Client: The target is an HTH HARE-type domain-containing protein from Acidobacteriota, possibly just one domain of it: MRPIDRYDIGHVQEVIRQAHDELRQLMQQRAEIMKRIGTVKQTISGLANLFGDGVLNDELMELVDRKSNGRQPGFTKACRMILMESGRAMNSRDICDYFQEKLPDLLARHKDPMASVTTVLNRLVEYGEAEAVMSNGRRAWRWVADVPSSPTTGDQVGLVS

The starting design is an 83-residue minibinder: PSLRERVVALAHKVRRQAAELARTSDLPSERRFGSNIAKVVDIIIRQVPRAGRRRLRLMQDLLGRGHTLFGQLAAAGAKRAAQ

Co-folded model of the target and the binder:
Amino acid sequence: MRPIDRYDIGHVQEVIRQAHDELRQLMQQRAEIMKRIGTVKQTISGLANLFGDGVLNDELMELVDRKSNGRQPGFTKACRMILMESGRAMNSRDICDYFQEKLPDLLARHKDPMASVTTVLNRLVEYGEAEAVMSNGRRAWRWVADVPSSPTTGDQVGLVS
Amino acid sequence: PSLRERVVALAHKVRRQAAELARTSDLPSERRFGSNIAKVVDIIIRQVPRAGRRRLRLMQDLLGRGHTLFGQLAAAGAKRAAQ
Repeated sequence: MRPIDRYDIGHVQEVIRQAHDELRQLMQQRAEIMKRIGTVKQTISGLANLFGDGVLNDELMELVDRKSNGRQPGFTKACRMILMESGRAMNSRDICDYFQEKLPDLLARHKDPMASVTTVLNRLVEYGEAEAVMSNGRRAWRWVADVPSSPTTGDQVGLVS
Repeated sequence: PSLRERVVALAHKVRRQAAELARTSDLPSERRFGSNIAKVVDIIIRQVPRAGRRRLRLMQDLLGRGHTLFGQLAAAGAKRAAQ
């Protein structure tokens, strides 16, 4: 290409780089919004589970009634429940052992159960529901709601209730 | 700690998150949401002593979802304040 000053290829490439950065930021914002939408839907479902479906109008019944979770016991849901119910840090082996004892059919569907459990646990960290910790020199996961990382004023039951 | 004790602790944590949103959010809708959720959590707290194991698990699940949601809302608010 000749050094024609009408087109400065460097300026065009810089505009493309800036547009790409903007696109990447927008895609990240979209992903965050989608995570929040999912959390809101699950919160609505949880309210209906606790207080009865009568708390939902027809529109909300339809929105939650998409039933992404209603027919599927869900390997992810089971991992979450195991971690939540344990009240302690658990590694992938601990969770696989629980699956083998209590829910072997769910575990049997996975070719590499340890890898599948690890993938789910890391996803829970990404969503802010779990945190990774070190336990006995190995990576483990703990349900975030049980972590005393913040002794927030007046809300800690272990202090006195 | 027992399941009941864990649910009470989580409920208080979520109640504080809701109250903080109600006091500090720059969005009136978020302040109203925080105030209303705090009232719902108070209802849950009053029910905990008489709740059976199944209801305690439902409370735990719901309160965990609330904890996550308030974390997301707080992070979003922090980003708005930084701009």

How does it sit?

Consultant: Every structure and outcome here is computed, with effects judged by comparing predicted interfaces rather than by measurement. The binder's third helix lies along a helical stretch of the target, from E32 to L50. Its L58, M59 and L62 cover the region from target T43 to L50, while L69, Q72 and L73 lie around target R36 and T39. The second helix meets target L50 and F51, and the first reaches target A145 to V147.

Client: What happens with I43Y and T68D in the binder?

Consultant: The variant ranks worse than the start. I43 originally rests against target F51, and T68 against target T39. With tyrosine and aspartate there, no reliable binding arrangement emerges, so neither substitution can be singled out.

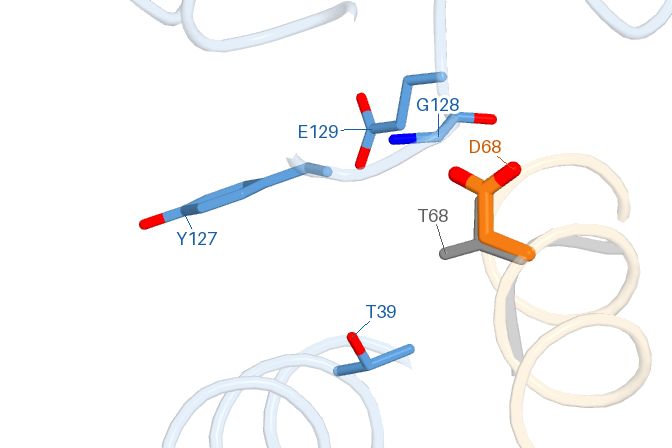
T68D overlaid on the earlier pose near target T39 and E129, with the old side chain gray, the new one orange and target residues blue. Only one of the repeated predictions is pictured each time, with dashes for its possible hydrogen bonds; only those that persist from model to model count as bonds in the text.

Client: And R65S?

Consultant: It is expected to help, and becomes the current lead. Arginine forms a salt bridge with target E129 but also sits near the positive target R80. Serine keeps the packing against target Q42 and T43 and hydrogen-bonds to R80. Relieving the repulsion plausibly outweighs losing the salt bridge.

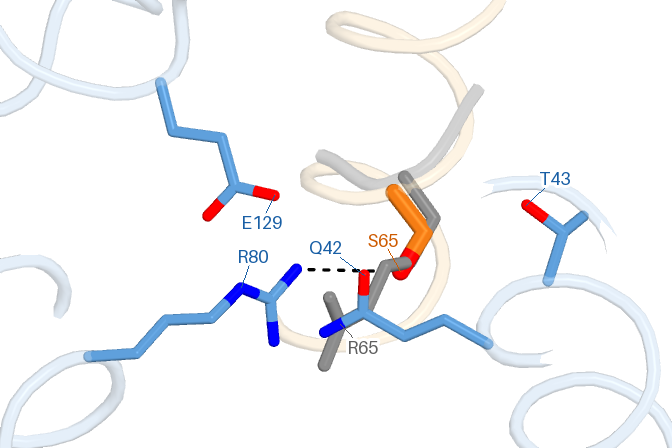
R65S with target Q42, T43, R80 and E129.

Client: How about L10F with L62S?

Consultant: That ranks far worse than the current lead. L10 normally touches target A145, and L62 fits against target T43, G46 and L47. The variant has no dependable pose. Stripping away leucine's hydrophobic bulk could be responsible, but so could the larger phenylalanine.

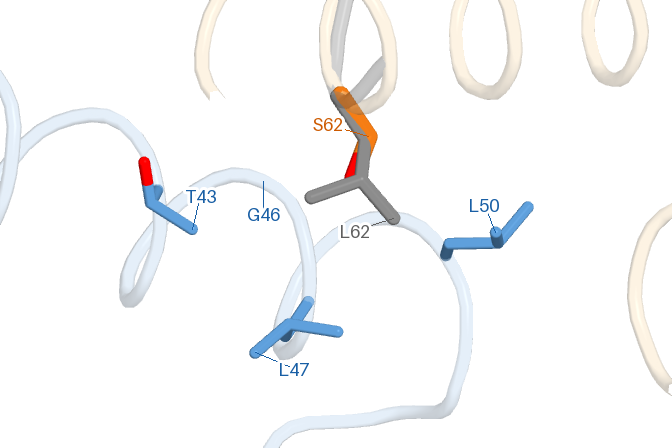
L62S overlaid on the earlier pose, beside target T43, G46, L47 and L50.

Client: What does L62D do alone?

Consultant: It is expected to hurt. The binder adopts a different pose, with aspartate against target G46 and L50, having left T43 and L47. This largely nonpolar patch probably offers a charged group little in return for shedding its water.

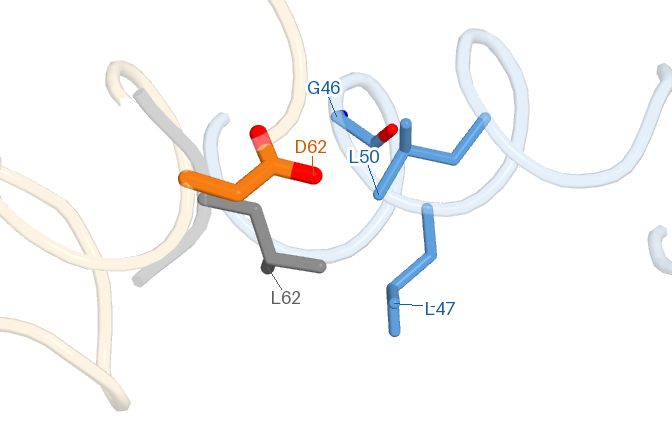
L62D near target G46, L47 and L50, with the old binder overlaid on the new pose.

Client: K13Q together with L62V?

Consultant: The ranking is about level, so the current lead stays. Glutamine gives up lysine's contact with target V147. Valine keeps target G46 and L47 but loses T43, and as the pose shifts, binder L69 picks up target R36. A smaller hydrophobic residue seems tolerable at 62, at least in this pairing.

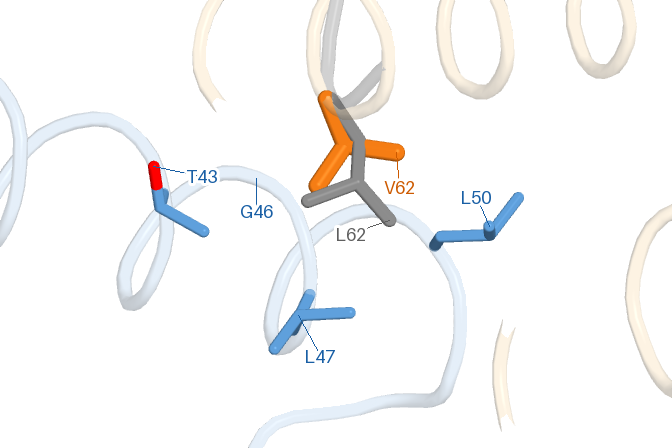
L62V near target T43, G46 and L47, with the old binder overlaid on the new pose.

Client: What about S65I and G66E?

Consultant: They make little predicted difference and are not kept. Isoleucine still lies against target Q42 and T43 but cannot hydrogen-bond to R80. Glutamate packs against T43, which glycine only grazes. In the shifted pose, binder L73 also meets target R36, so gains and losses may cancel.

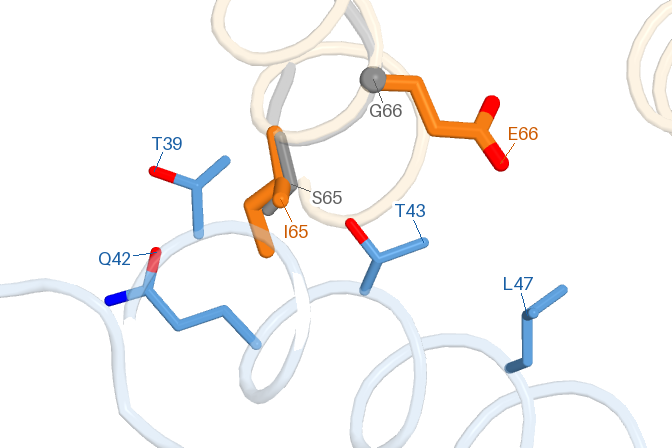
S65I and G66E near target Q42 and T43, with the old binder overlaid on the new pose.

Client: And A76E?

Consultant: This one ranks worse. Alanine scarcely reaches target R36, whereas glutamate makes a salt bridge with it, and the pose shifts. The new contact does not explain the decline, though exposed salt bridges often contribute little.

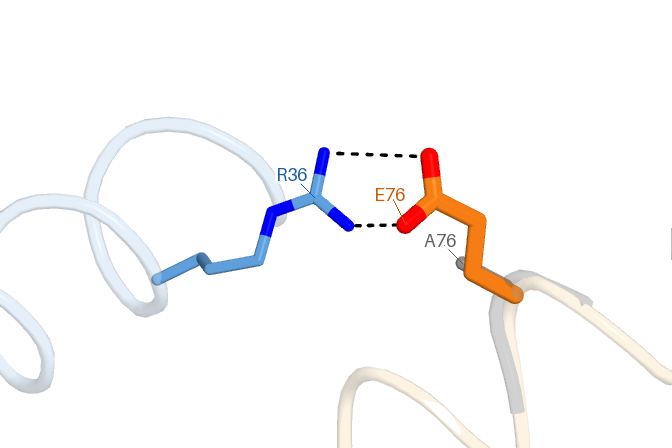
A76E beside target R36.

Client: How does S65N fare?

Consultant: It is expected to hurt. Asparagine retains target Q42 but loses serine's contact with T43 and its hydrogen bond to R80. Binder L58 also comes off target L50. Binder L69 and L73 gain target R36, apparently without making up the loss.

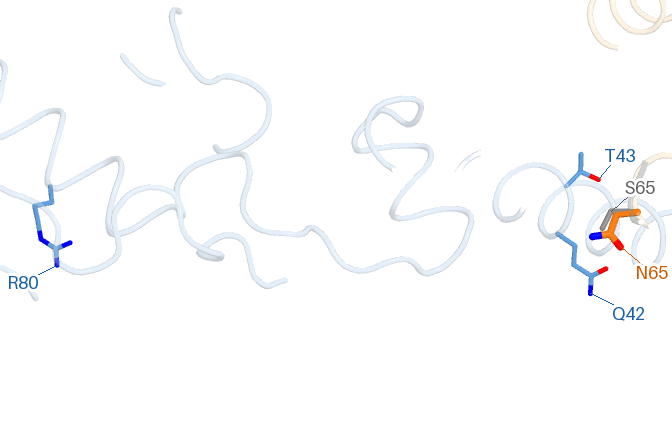
S65N with target Q42, T43 and R80.

Client: K13I plus L62I?

Consultant: The pair ranks far worse. The current lead uses these positions to touch target V147 and the patch around G46, but the variant cannot be placed with confidence. Isoleucine is as hydrophobic as leucine, so its shape, or the substitution at 13, may be the trouble.

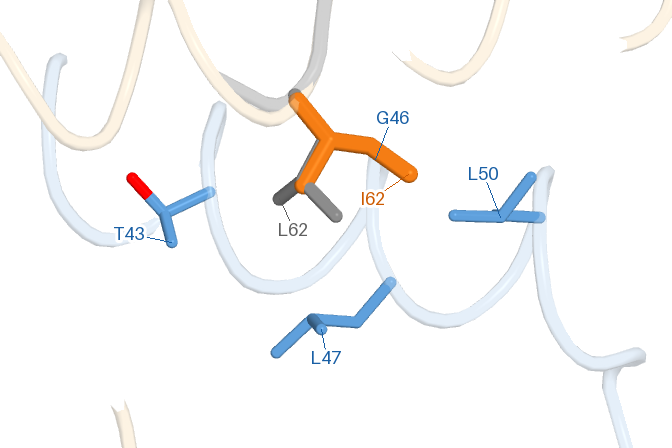
L62I overlaid on the earlier pose, near target T43, G46 and L47.

Client: What comes of L69H?

Consultant: A worse ranking. Histidine keeps leucine's contacts with target T39 and V40 and adds a hydrogen bond to T43, while binder L58 loses target L50. A polar ring may suit this spot less well than leucine, even with the added bond.

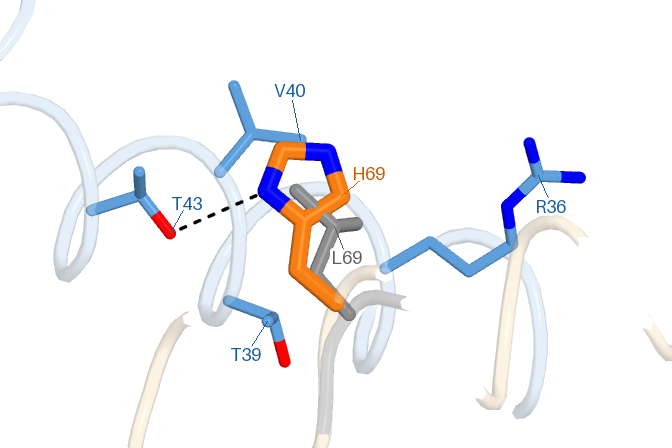
L69H among target R36, T39, V40 and T43.

Client: And I43K with G66L?

Consultant: Together they are expected to help, and both join R65S in the current lead. Lysine, whose side chain has a long hydrocarbon stretch, packs against target F51 as isoleucine does. Leucine reaches target T43, filling space that glycine leaves open, and binder L69 and L73 gain target R36. Fuller packing is a plausible reason, though the credit cannot be divided.

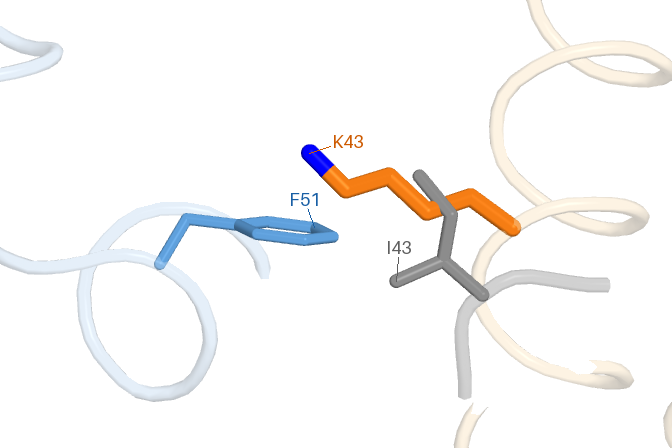
I43K against target F51.

Client: What about H12R and T68K?

Consultant: This variant ranks far better and takes over as the current lead. Position 12 has no lasting target contact with either residue. At 68, threonine touches target T39 and E129, whereas lysine hydrogen-bonds to target Q42 and the A145 backbone and forms a salt bridge with D146. The pose shifts, and binder R6 lets go of target M84 and D146, while binder R57 leaves target E85. Lysine's reach and charge look like the explanation, but H12R comes with it.

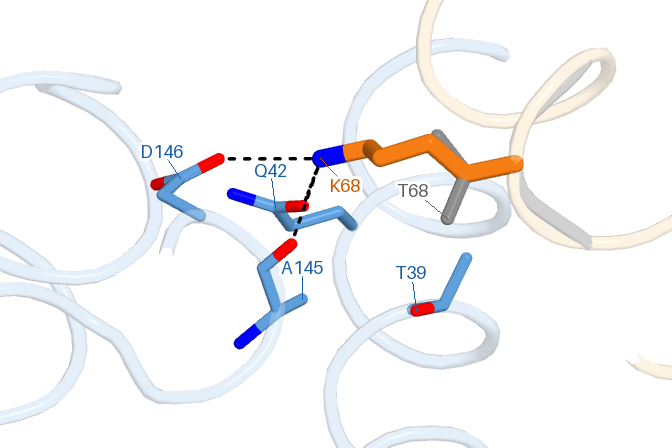
T68K with target T39, Q42, A145 and D146, the old binder overlaid on the new pose.

Client: How do L62Q and A76D do?

Consultant: They are expected to hurt badly. Polar glutamine replaces the leucine on target T43, G46 and L47, and aspartate replaces the alanine near target R36. No trustworthy pose results. Either could contribute, since a separate substitution at each position also ranks worse.

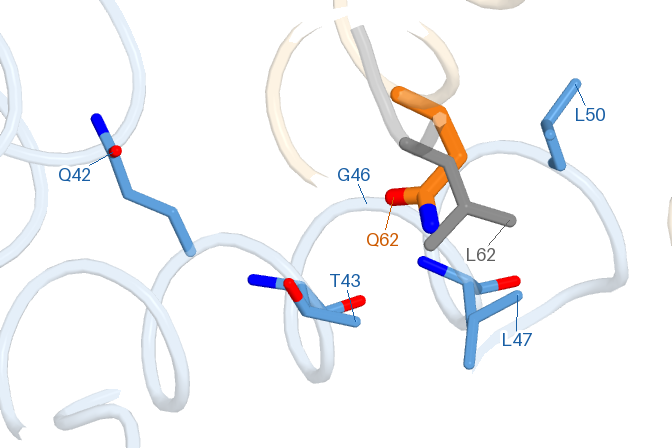
L62Q near target T43, G46, L47 and L50.

Client: And L62Q with K68I?

Consultant: That also ranks far worse, again without a reliable pose. It removes both the leucine at target G46 and the lysine that bonds to target Q42, A145 and D146. Isoleucine's side chain can make none of those polar links, but its share of the damage is unknown.

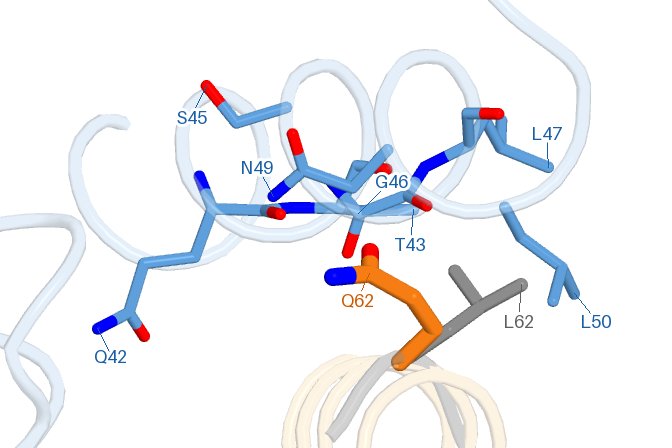
L62Q overlaid on the earlier pose, near target T43, G46 and L47.

Client: V48A with K68T?

Consultant: The combination is expected to hurt greatly. Position 48 has no persistent target contact before or after. Threonine trades lysine's polar bonds for packing on target T39, and in the shifted pose binder R6 regains target M84 and D146. Since R12 is still present, this supports K68 as the important residue, although V48A could affect the binder's own fold.

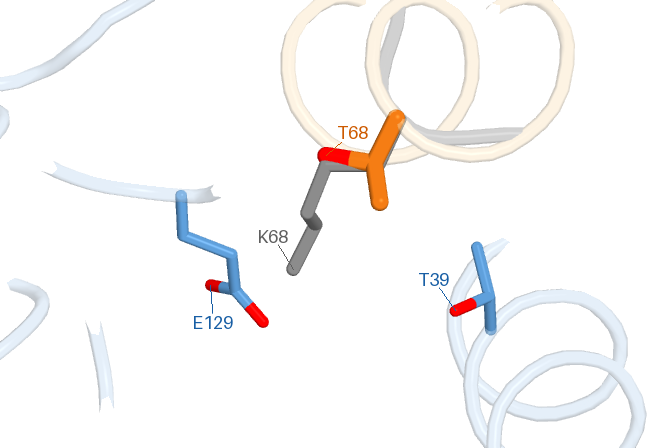
K68T near target T39 and E129, with the old binder overlaid on the new pose.

Client: What do M59N and S65L do?

Consultant: They rank far worse. Asparagine still touches target L50, but offers less hydrophobic surface than methionine. In the current lead, S65 hydrogen-bonds to target T43; leucine touches only Q42, and binder L62 loses T43 as well. Poorer packing at either site could account for it.

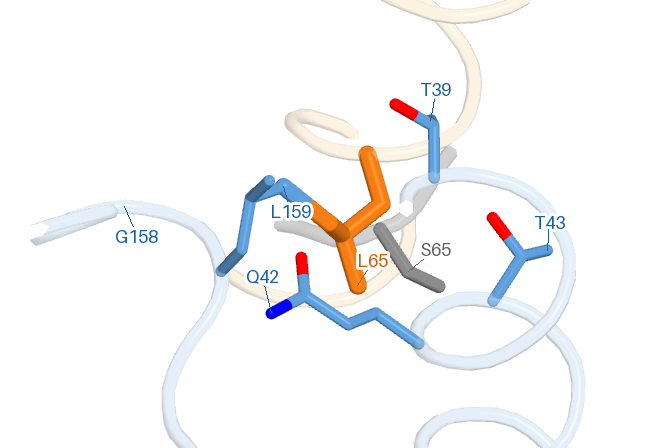
S65L near target T39, Q42 and T43.

Client: And S65N on the current lead?

Consultant: Here it ranks about the same, and is not adopted. Asparagine keeps target Q42 but drops T43, and binder L73 loses target R36. Unlike in the earlier S65N variant, binder L58 stays on target L50, which may be why the same substitution is tolerated.

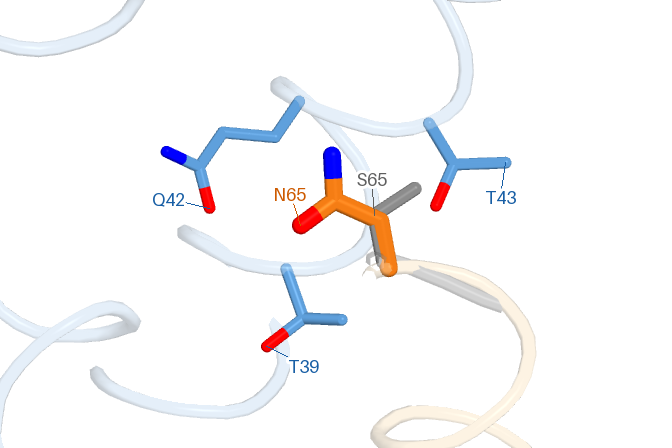
S65N with target T39, Q42 and T43.

Client: Which design comes out best overall?

Consultant: The one carrying H12R, I43K, R65S, G66L and T68K. It ranks far better than the start and its interface is confidently predicted, though real binding is unknown.

Its sequence is: PSLRERVVALARKVRRQAAELARTSDLPSERRFGSNIAKVVDKIIRQVPRAGRRRLRLMQDLLGSLHKLFGQLAAAGAKRAAQ

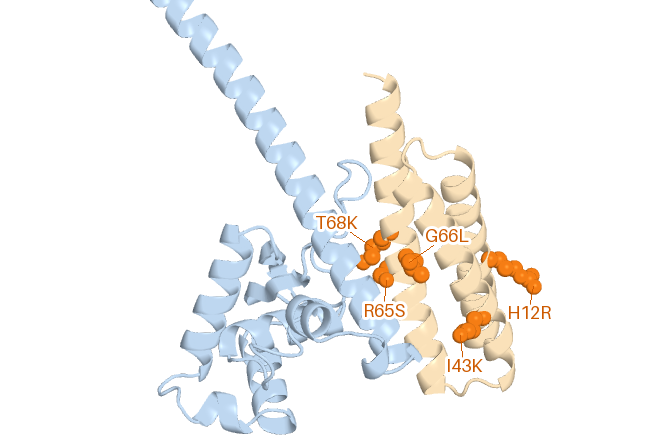
The final complex, with the target pale blue, the binder pale orange and side chains that differ from the start as orange spheres.

Client: So what does this target want from a binder?

Consultant: The predictions favor hydrophobic cover from target T43 to F51, supplied by binder V40, I44, L58, M59, L62 and L66, with K43 lying against F51. Leucine is the safest choice at 62, where valine is tolerated in one pairing. They favor a small serine at 65, beside target Q42 and T43, and a long, positive lysine at 68 to reach target Q42, A145 and D146. Further along, binder L69, Q72 and L73 cover the area around target R36, and binder K79 pairs with target E32.

They argue against polar or charged residues at 62, arginine at 65 near target R80, histidine at 69, acidic residues at 76 and giving up K68. An added hydrogen bond or salt bridge does not by itself improve predicted binding.